Nanobody edits against a DUF6894 domain-containing protein

The target is a DUF6894 domain-containing protein from the Rhizobium/Agrobacterium group.

Target sequence: MTRYFFQIRRGGVTITDEEGDEFDSIDEAHANAIRAVRELLAARIKNGAMILDEHMEIRDETGALVVAVSFHDVIKRHLGR

Starting nanobody (numbered sequentially, not by an antibody scheme): QVQLVESGGGLVQAGDSLRLSCAASGLIIDIASLGWFRQAPGREREFVASINWRGRTSYGTDSVKGRFAISRDNAKNTMYLQMNSLKPEDTAVYYCAARVGSRRGGPYDYWGQGTQVTVSS

Co-folded model of the target and the binder:
Amino acid sequence: MTRYFFQIRRGGVTITDEEGDEFDSIDEAHANAIRAVRELLAARIKNGAMILDEHMEIRDETGALVVAVSFHDVIKRHLGR
Amino acid sequence: QVQLVESGGGLVQAGDSLRLSCAASGLIIDIASLGWFRQAPGREREFVASINWRGRTSYGTDSVKGRFAISRDNAKNTMYLQMNSLKPEDTAVYYCAARVGSRRGGPYDYWGQGTQVTVSS
Repeated sequence: MTRYFFQIRRGGVTITDEEGDEFDSIDEAHANAIRAVRELLAARIKNGAMILDEHMEIRDETGALVVAVSFHDVIKRHLGR
Repeated sequence: QVQLVESGGGLVQAGDSLRLSCAASGLIIDIASLGWFRQAPGREREFVASINWRGRTSYGTDSVKGRFAISRDNAKNTMYLQMNSLKPEDTAVYYCAARVGSRRGGPYDYWGQGTQVTVSS
């Protein structure tokens, strides 16, 4: 079990995750982040909000960036092209 | 410009239930930490419940825990407080609040105007 922290960068604003969550692997944390981004995007579409240039960053206990999930990249996976 | 608007307050009898709503405009709440506070006449404002953007909840006292439930609906840009088994001591003005940004445990940035809840014997 390793603790990872999910931070959102929305324009110039950073939204931190002070508690973090434990996962068996970075692959599990990454899959969780992709699911969380999908939920955020679905809510944005439902309430008519714009989808901005945003990333969900996965950081370890030292604060180091491990992987980032681009909101735009998640949307691209759902386009039929 | 950000607005938080509470609704659902009113006069009820002990044992009744109410659901308060907090509708946001000018702010997308999906990444906000949200909370409910209340203030009875002559008393200090007290924390009731909070829910962070990951969905983790917290409650102010054991009396509130188990009777009240905070929730959020990001698609409707709205937060709720379900209040069950209401007691006269729950009588107060209820405020919703939102915190956005990276501050750890800091003060809430936005506040509603409040909605009155009155519980009679």

All structures and changes in binding described here are computed, and none has been measured.

1. The first mutant changes the binder's arginine 54 to tyrosine in CDR2 and glycine 101 to aspartate in CDR3. Arg54 lies against target Phe6, forms a salt bridge with Asp21 and hydrogen-bonds to Asn32, while Gly101 only grazes target Val13 through Thr16. Basically, the pair pushes predicted binding downward. The mutant settles into no reliable pose, so its contacts cannot be read. Removing a positive charge and adding a negative one may suit this acidic part of the target poorly, but neither edit can be singled out. The starting design remains the incumbent.

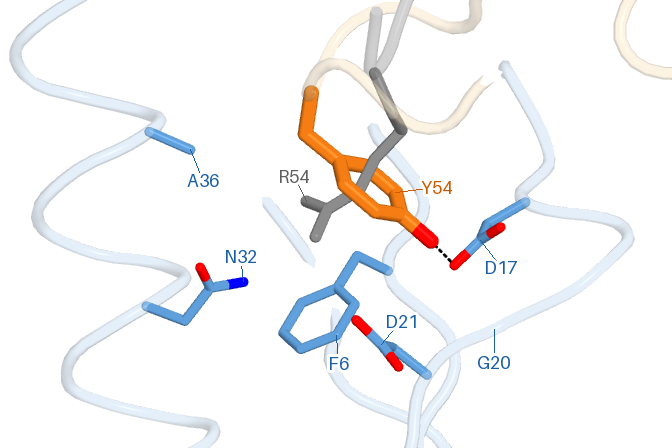
Arginine 54 to tyrosine near target Phe6, Asp17, Asp21 and Asn32, with the old side chain in gray, the new one in orange and the target's residues in blue. These views use one predicted model apiece and draw its polar contacts as dashes; the text goes by what most predictions agree on, which may be fewer bonds.

2. This mutant changes isoleucine 28 to tyrosine in CDR1 and tryptophan 53 to leucine in CDR2. Ile28 rests against target Arg44 and Ala49, and Trp53 covers target Phe6, Ile8 and Met56. The variant is predicted to bind less tightly than the incumbent. Its placement on the target is too uncertain to give contacts. Leucine may be too small for the hydrophobic patch under Trp53, though the bulkier residue at 28 could also be responsible. Both edits are dropped.

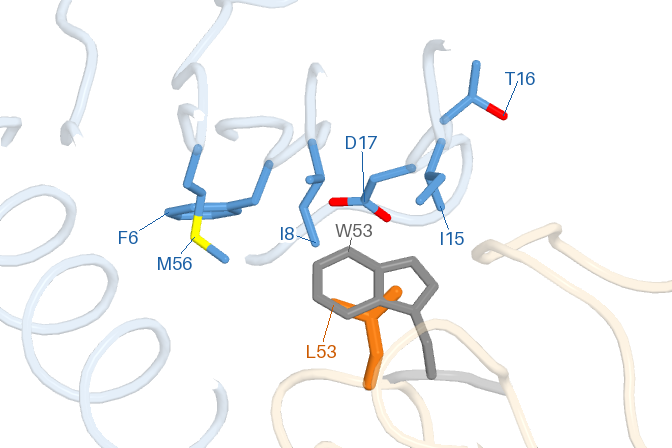
Tryptophan 53 to leucine, with target Phe6, Ile8, Ile15 and Met56.

3. Arginine 54 to tyrosine is now paired with arginine 103 to lysine in CDR3. Arg54 engages target Phe6, Asp21 and Asn32, and Arg103 has no lasting contact. In the model, this mutant binds far more avidly than the incumbent. Tyr54 gives up the salt bridge but lies against target Phe6, Asp17 and Gly20. It hydrogen-bonds to Asp17 and the Gly20 backbone, and its own backbone bonds to Asn32. Binder Trp53 trades packing on target Phe6 for a hydrogen bond to that residue's backbone, while Lys103 just brushes target Glu18 and Glu19. The contacts suggest that tyrosine suits a site with both aromatic and polar partners, and that Asp101 was the trouble in mutant 1, although neither edit is isolated here. Both are carried forward.

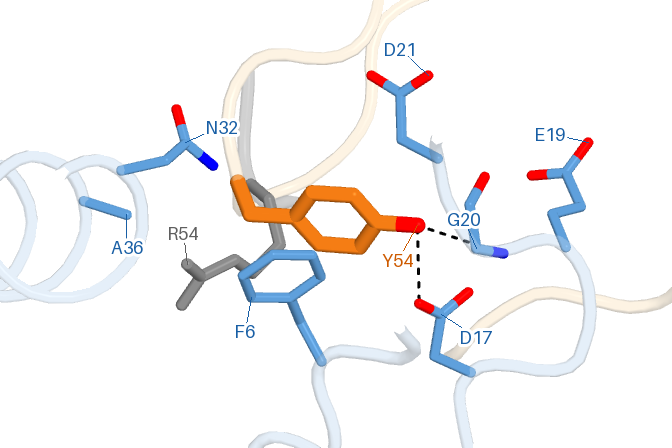
Arginine 54 to tyrosine, with the old binder overlaid on the new pose, near target Phe6, Asp17, Gly20, Asp21 and Asn32.

4. The edit is glycine 55 to leucine, at a CDR2 position with no persistent target contact. Carrying it, the binder forms a predicted interaction much stronger than the incumbent's. Leu55 settles against Ala36 and Glu39 on a target helix. Binder Tyr54 leaves target Gly20 and reaches Met56, while binder Arg56 gains target Phe23 and a hydrogen bond to the Glu22 backbone, and no longer sits near the like-charged Arg3. Leucine probably covers helix surface that glycine left bare and helps seat the whole loop. This mutant becomes the incumbent.

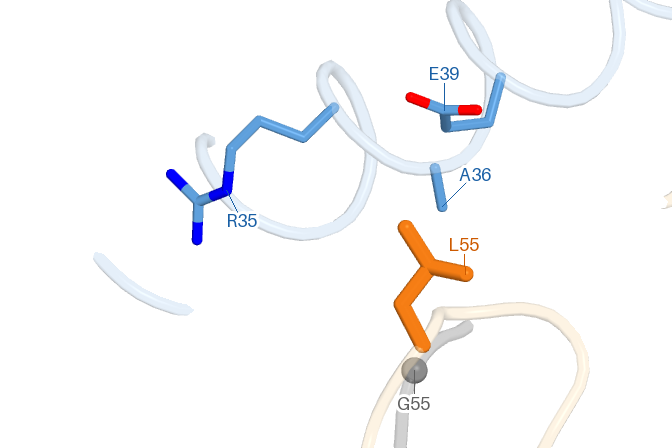
Glycine 55 to leucine, with target Arg35, Ala36 and Glu39.

5. Next is isoleucine 31 to tyrosine in CDR1, where the incumbent's side chain touches only target Ile15. The edit pushes computed binding upward. Tyr31 spans target Ile8, Ile15 and Leu40 and hydrogen-bonds to Arg44 and Glu54, although binder Asp30 loses its salt bridge with target Arg10. The site has hydrophobic walls and charged residues nearby, which plausibly favors a ring tipped with a hydroxyl. Tyr31 is kept.

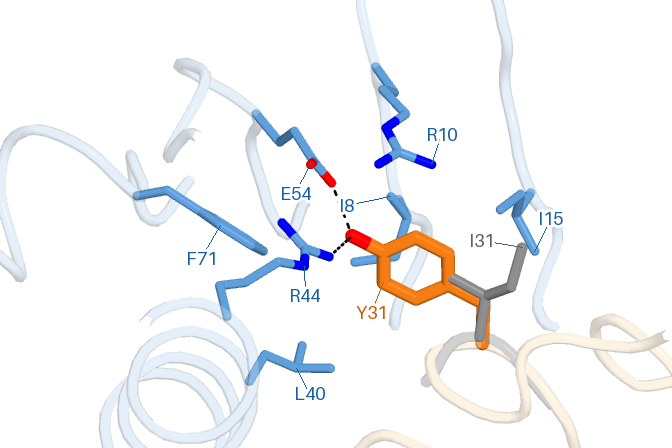
Isoleucine 31 to tyrosine among target Ile8, Ile15, Leu40, Arg44 and Glu54.

6. This mutant changes isoleucine 28 to leucine in CDR1 and glycine 106 to glutamate in CDR3. Neither position holds a contact with the target in the incumbent. The variant is predicted to bind more tightly. The new residues also stay clear of the target, but CDR3 adjusts: Ser102 packs against target Glu19 and Lys103 against Glu18, while Arg99 loses a salt bridge with Glu19. Binder Trp53 also leaves target Thr16. These small shifts do not clearly explain the gain or assign it to either edit. Both pass into the incumbent.

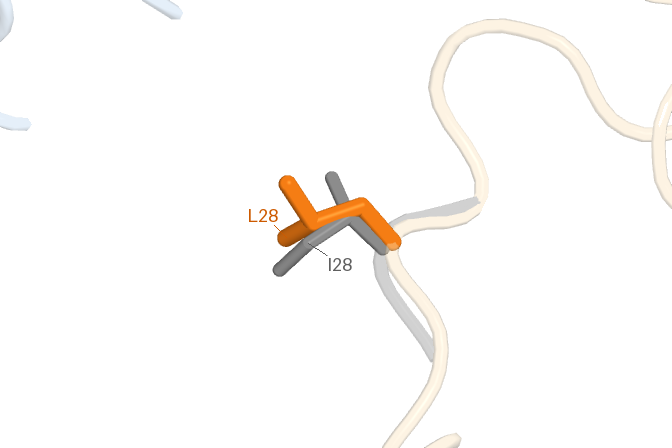
Isoleucine 28 to leucine, with no target residue near enough to be drawn.

7. The edit is arginine 104 to valine in CDR3. Arg104 lies against target Glu18 and hydrogen-bonds with it, both from its own backbone and to the glutamate's. The valine variant is expected to bind about as well as the incumbent. Val104 keeps the bond from its own backbone and packs against target Glu18 and Glu19. This suggests that the main chain matters more here than the positive charge. The incumbent keeps Arg104.

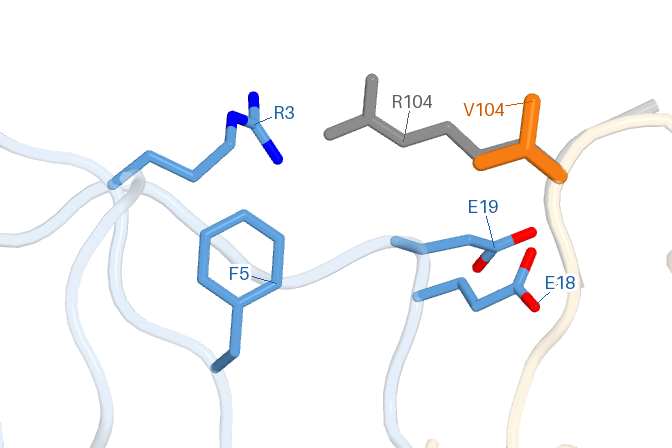
Arginine 104 to valine, with target Arg3, Phe5, Glu18 and Glu19.

8. This mutant changes arginine 56 to histidine in CDR2. Arg56 stretches across target Asp21 and Phe23, with a salt bridge to Asp21 and a hydrogen bond to the Glu22 backbone. With histidine, the modelled interaction is much weaker than the incumbent's. His56 still touches and hydrogen-bonds to Asp21, but the salt bridge and the contacts with Glu22 and Phe23 are gone. A shorter, mostly neutral side chain apparently cannot supply arginine's reach and charge. Arg56 stays.

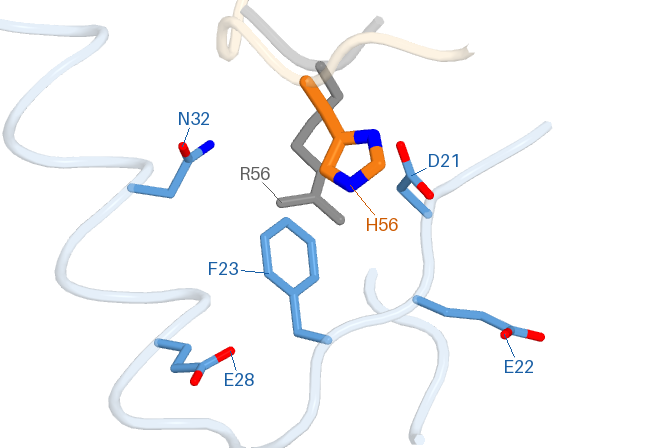
Arginine 56 to histidine, with target Asp21, Glu22 and Phe23.

9. Two edits come together, tyrosine 31 to phenylalanine and glycine 101 to isoleucine. Tyr31 sits among target Ile8, Arg10, Ile15 and Leu40 and bonds to Arg44 and Glu54, while Gly101 skims target Ile15 and Thr16. The pair pushes predicted binding sharply downward. Phe31 keeps the packing but has no hydroxyl for the hydrogen bonds. Ile101 finds no stable contact, and neighboring Ser102 loses its bonds to the backbone of target Thr16 and Glu19, along with one to Glu18. The missing hydroxyl and a CDR3 disturbed by a branched residue are both plausible causes. Neither edit is kept.

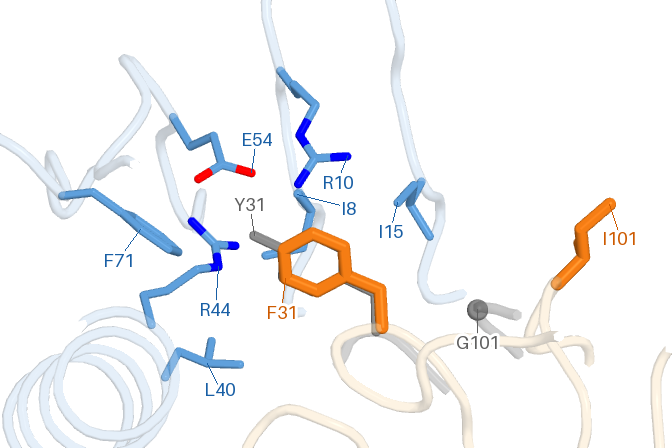
Tyrosine 31 to phenylalanine, made together with glycine 101 to isoleucine, with target Ile8, Arg10, Ile15, Leu40, Arg44 and Glu54.

10. The edit is tyrosine 54 to leucine. In the incumbent, Tyr54 packs against target Phe6 and Asp17, hydrogen-bonds to Asp17, and bonds through its backbone to Asn32. The variant is computed to bind far less tightly. Leu54 touches target Phe6 and Met56 and keeps the Asn32 bond, but loses Asp17. Binder Trp53 also loses target Ile8 and the Phe6 backbone bond, and Leu55 slips off target Ala36. Hydrophobic contact alone seems insufficient at this position, and the edit is dropped.

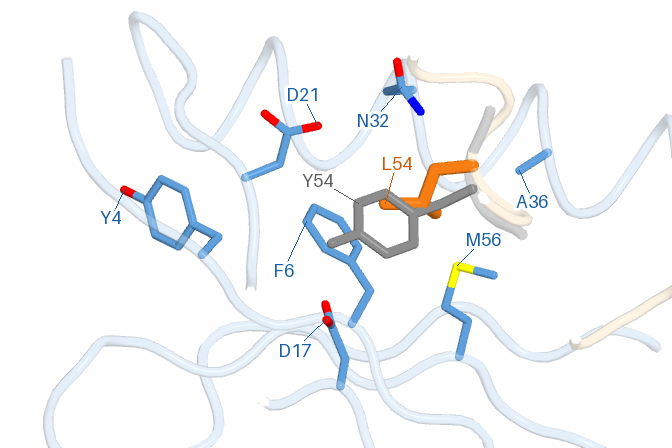
Tyrosine 54 to leucine, with target Phe6, Asp17, Asn32, Ala36 and Met56.

11. This mutant changes tyrosine 54 to tryptophan, replacing the ring that lies against target Phe6 and bonds to Asp17. It is expected to bind far less avidly than the incumbent. Trp54 touches target Phe6, Asp17, Gly20 and Asp21 and keeps the backbone bond to Asn32, but its side chain bonds to Asp21 instead of Asp17. The wider contact does not help, so the Asp17 bond or tyrosine's particular shape may matter more than aromatic area. Tyr54 stays.

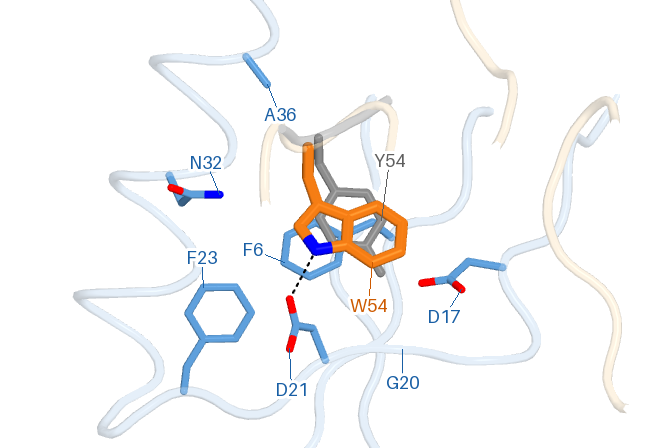
Tyrosine 54 to tryptophan, with target Phe6, Asp17, Gly20 and Asp21.

12. Tyrosine 31 to isoleucine and tyrosine 54 to arginine restore two starting residues. Tyr31 bonds to target Arg44 and Glu54 and packs against Leu40 and its neighbors, while Tyr54 engages target Phe6 and Asp17. Carrying both edits, the binder forms a much weaker predicted interaction. The pose shifts, and Ile31 loses Leu40 and the hydrogen bonds. Arg54 regains the Asp21 salt bridge but makes no hydrogen bond to Asp17. Binder Trp53 loses its bond to the target Phe6 backbone, and Leu55 leaves target Ala36. The salt bridge appears not to make up for the lost tyrosine contacts, though the cost cannot be divided between the edits. The incumbent is unchanged.

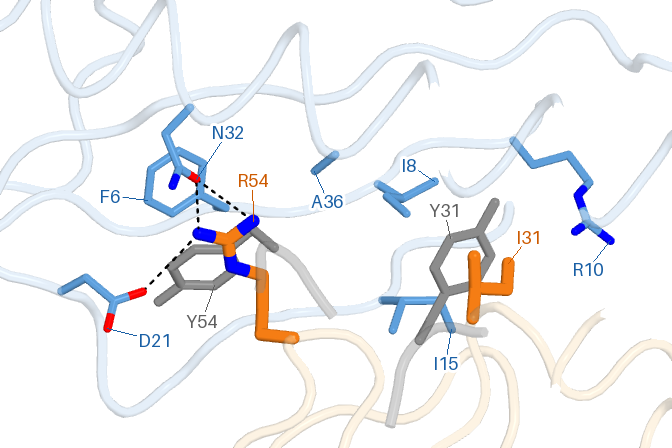
Tyrosine 54 to arginine and tyrosine 31 to isoleucine, with target Phe6, Ile8, Arg10, Ile15, Asp21 and Asn32.

13. The edit is tyrosine 54 to serine, which keeps a hydroxyl but removes the ring lying against target Phe6 and Asp17. It drives modelled binding steeply downward. Ser54 retains Phe6 and the backbone bond to Asn32 but does not reach Asp17. Binder Arg56 loses target Glu22 and Phe23, and binder Arg104 comes close to the like-charged target Arg3. The hydroxyl probably needs the ring to carry it to its partner. The edit is dropped.

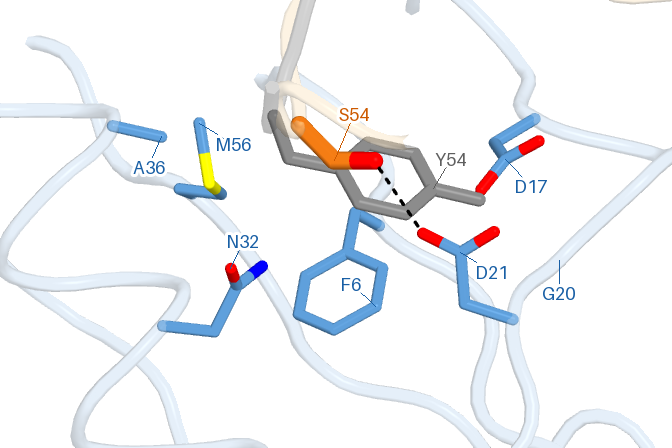
Tyrosine 54 to serine, with target Phe6, Asp17, Asp21 and Asn32.

14. This mutant changes arginine 56 to leucine. Arg56 combines packing on target Asp21 and Phe23 with the Asp21 salt bridge and the Glu22 backbone bond. The variant is predicted to bind less tightly than the incumbent. Leu56 preserves the packing but makes neither polar contact, which likely accounts for the loss. Keeping Phe23 may be why it fares less badly than histidine. Arg56 stays.

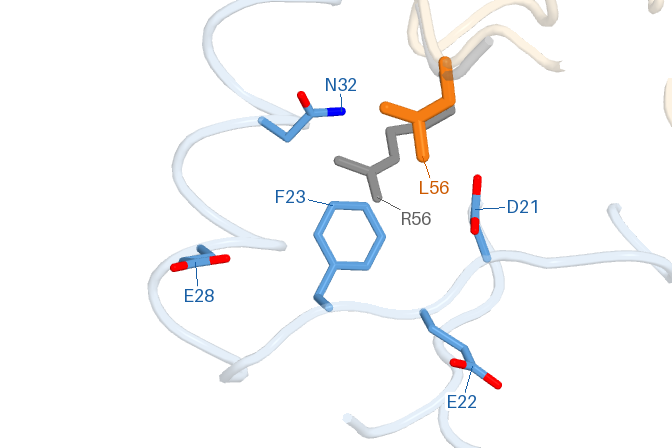
Arginine 56 to leucine, with target Asp21, Glu22 and Phe23.

15. The edits are arginine 56 to asparagine and arginine 104 to lysine. Arg56 engages target Asp21 through Phe23, and Arg104 holds target Glu18. In the model, the mutant binds less avidly than the incumbent. Asn56 packs against Asp21 and Phe23 and hydrogen-bonds to Asp21 and Asn32, but lacks the salt bridge and the Glu22 bond. Lys104 keeps its packing and its own backbone bond with Glu18. Since position 104 tolerates valine, the neutral residue at 56 is the likelier cause. Neither edit is kept.

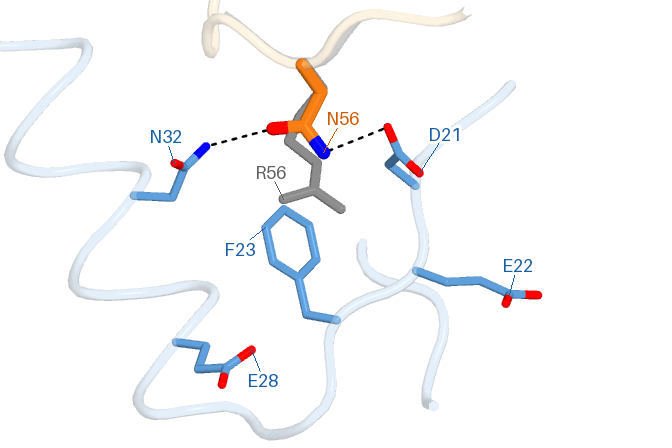
Arginine 56 to asparagine, with target Asp21, Glu22, Phe23 and Asn32.

16. This mutant changes tyrosine 54 to isoleucine and lysine 103 to asparagine. Tyr54 lies against target Phe6 and bonds to Asp17, and Lys103 rests on target Glu18. With these edits, the computed interaction is weaker than the incumbent's. Ile54 loses Asp17 but packs broadly against target Phe6, Asp21, Phe23, Ala36 and Met56, while Asn103 only brushes Glu18. Binder Asn52 gains a hydrogen bond to target Asp21 as Arg56 loses its salt bridge there, and Leu55 leaves target Ala36. The broad packing may cushion the loss of tyrosine, but the second edit blurs the comparison. Both are dropped.

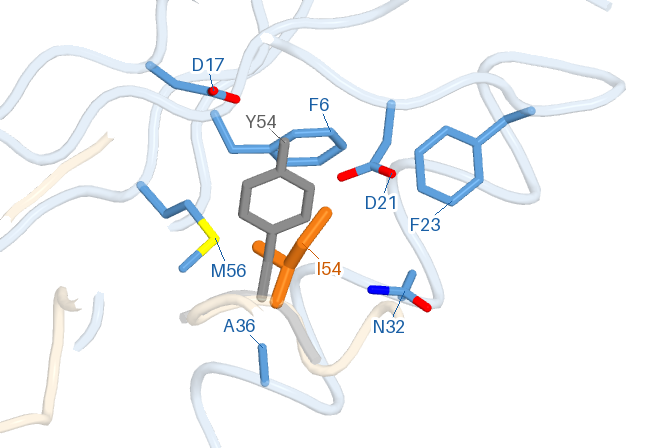
Tyrosine 54 to isoleucine, with target Phe6, Asp17, Asp21, Phe23, Ala36 and Met56.

17. The edit is tyrosine 31 to lysine. Tyr31 fills the space among target Ile8, Arg10, Ile15 and Leu40 and hydrogen-bonds to Arg44 and Glu54. The change moves predicted binding downward. Lys31 keeps Ile8 and Ile15 and forms a salt bridge with Glu54, but it loses Arg10 and Leu40 and brings its positive charge close to Arg44. With opposite charges side by side on the target, a neutral hydroxyl that can both donate and accept hydrogen bonds seems the better match. Tyr31 stays.

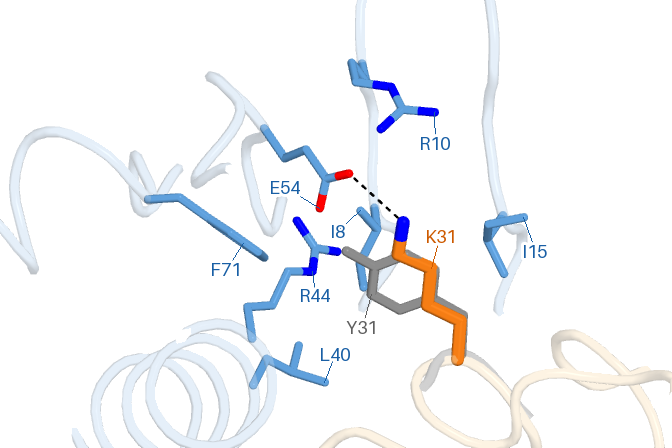
Tyrosine 31 to lysine, with target Ile8, Ile15, Leu40, Arg44 and Glu54.

18. This mutant changes serine 102 to isoleucine in CDR3. Ser102 pairs backbone to backbone with target Thr16 and Glu18, hydrogen-bonds to Asp17 and to the backbone of Glu18 and Glu19, and rests against Glu19. The variant is expected to bind less tightly than the incumbent. Ile102 only grazes Thr16 and Glu18, and binder Arg104 loses its packing and backbone bond with target Glu18. A bulky side chain without a hydroxyl probably keeps CDR3 from lying close to this target loop. The edit is dropped.

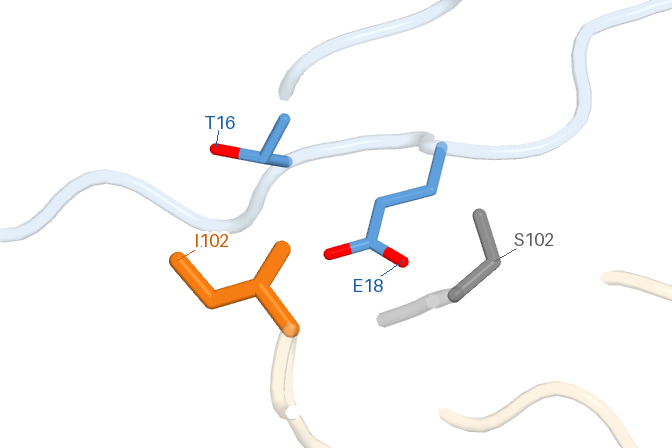
Serine 102 to isoleucine, with the old binder overlaid on the new pose, near target Thr16 and Glu18.

19. The edit is aspartate 30 to leucine in CDR1. Asp30 lies against target Leu40 and forms a salt bridge with Arg44. The leucine variant is predicted to bind far less avidly than the incumbent. Leu30 still packs against Leu40, but the salt bridge is gone and nothing replaces it. The negative charge facing Arg44 therefore appears to be this position's main contribution. Asp30 stays.

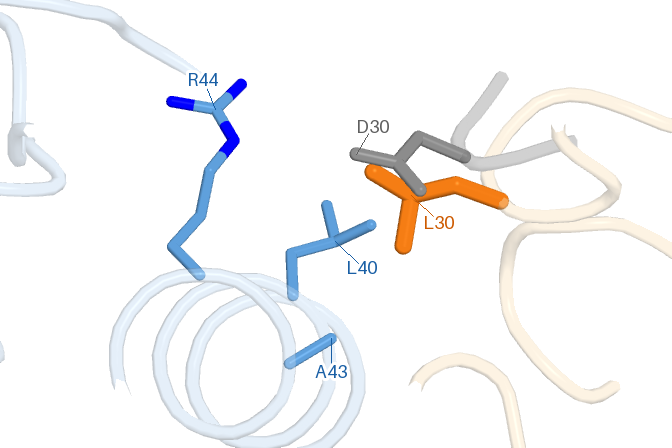
Aspartate 30 to leucine, with target Leu40, Ala43 and Arg44.

The best design overall is mutant 6, which carries Leu28, Tyr31, Tyr54, Leu55, Lys103 and Glu106. It is predicted to bind far more strongly than the starting nanobody, and its interface is modelled with confidence.

Final sequence: QVQLVESGGGLVQAGDSLRLSCAASGLLIDYASLGWFRQAPGREREFVASINWYLRTSYGTDSVKGRFAISRDNAKNTMYLQMNSLKPEDTAVYYCAARVGSKRGEPYDYWGQGTQVTVSS

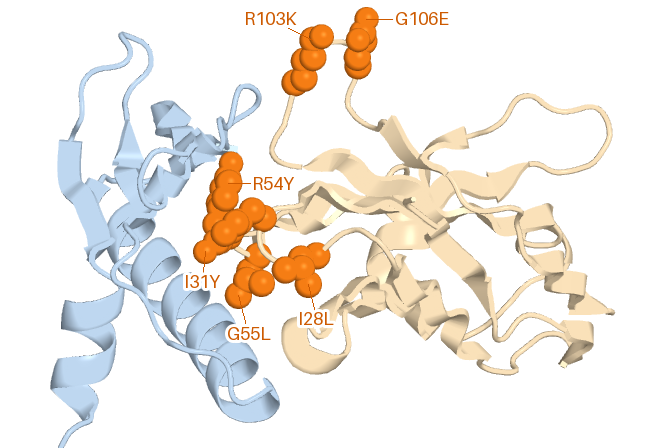
The whole final complex, with the target in pale blue, the binder in pale orange and the side chains that differ from the start as orange spheres.

Against this target, the predictions favor a binder that combines packing with well-placed polar groups. In CDR1, they favor an acidic residue at 30 facing target Arg44, and tyrosine at 31 to pack among target Ile8, Ile15 and Leu40 while bonding to Arg44 and Glu54. In CDR2, they favor tyrosine at 54 for target Phe6 and Asp17, leucine at 55 for the helix at Ala36 and Glu39, and arginine at 56 for target Asp21 through Phe23. Binder Trp53 sits against target Ile8 and the Phe6 backbone, though it is never changed alone. In CDR3, the small, polar Ser102 is favored for bonding along target Thr16 to Glu19, while position 104 is more forgiving.

The predictions disfavor purely hydrophobic replacements at binder positions 30, 54, 56 and 102, a positive charge at 31, and shorter neutral residues at 56. Tryptophan and serine are also poor modelled substitutes for Tyr54. Glycine is the cautious choice at 101, since both mutants that replace it lose predicted binding, although each carries a second edit.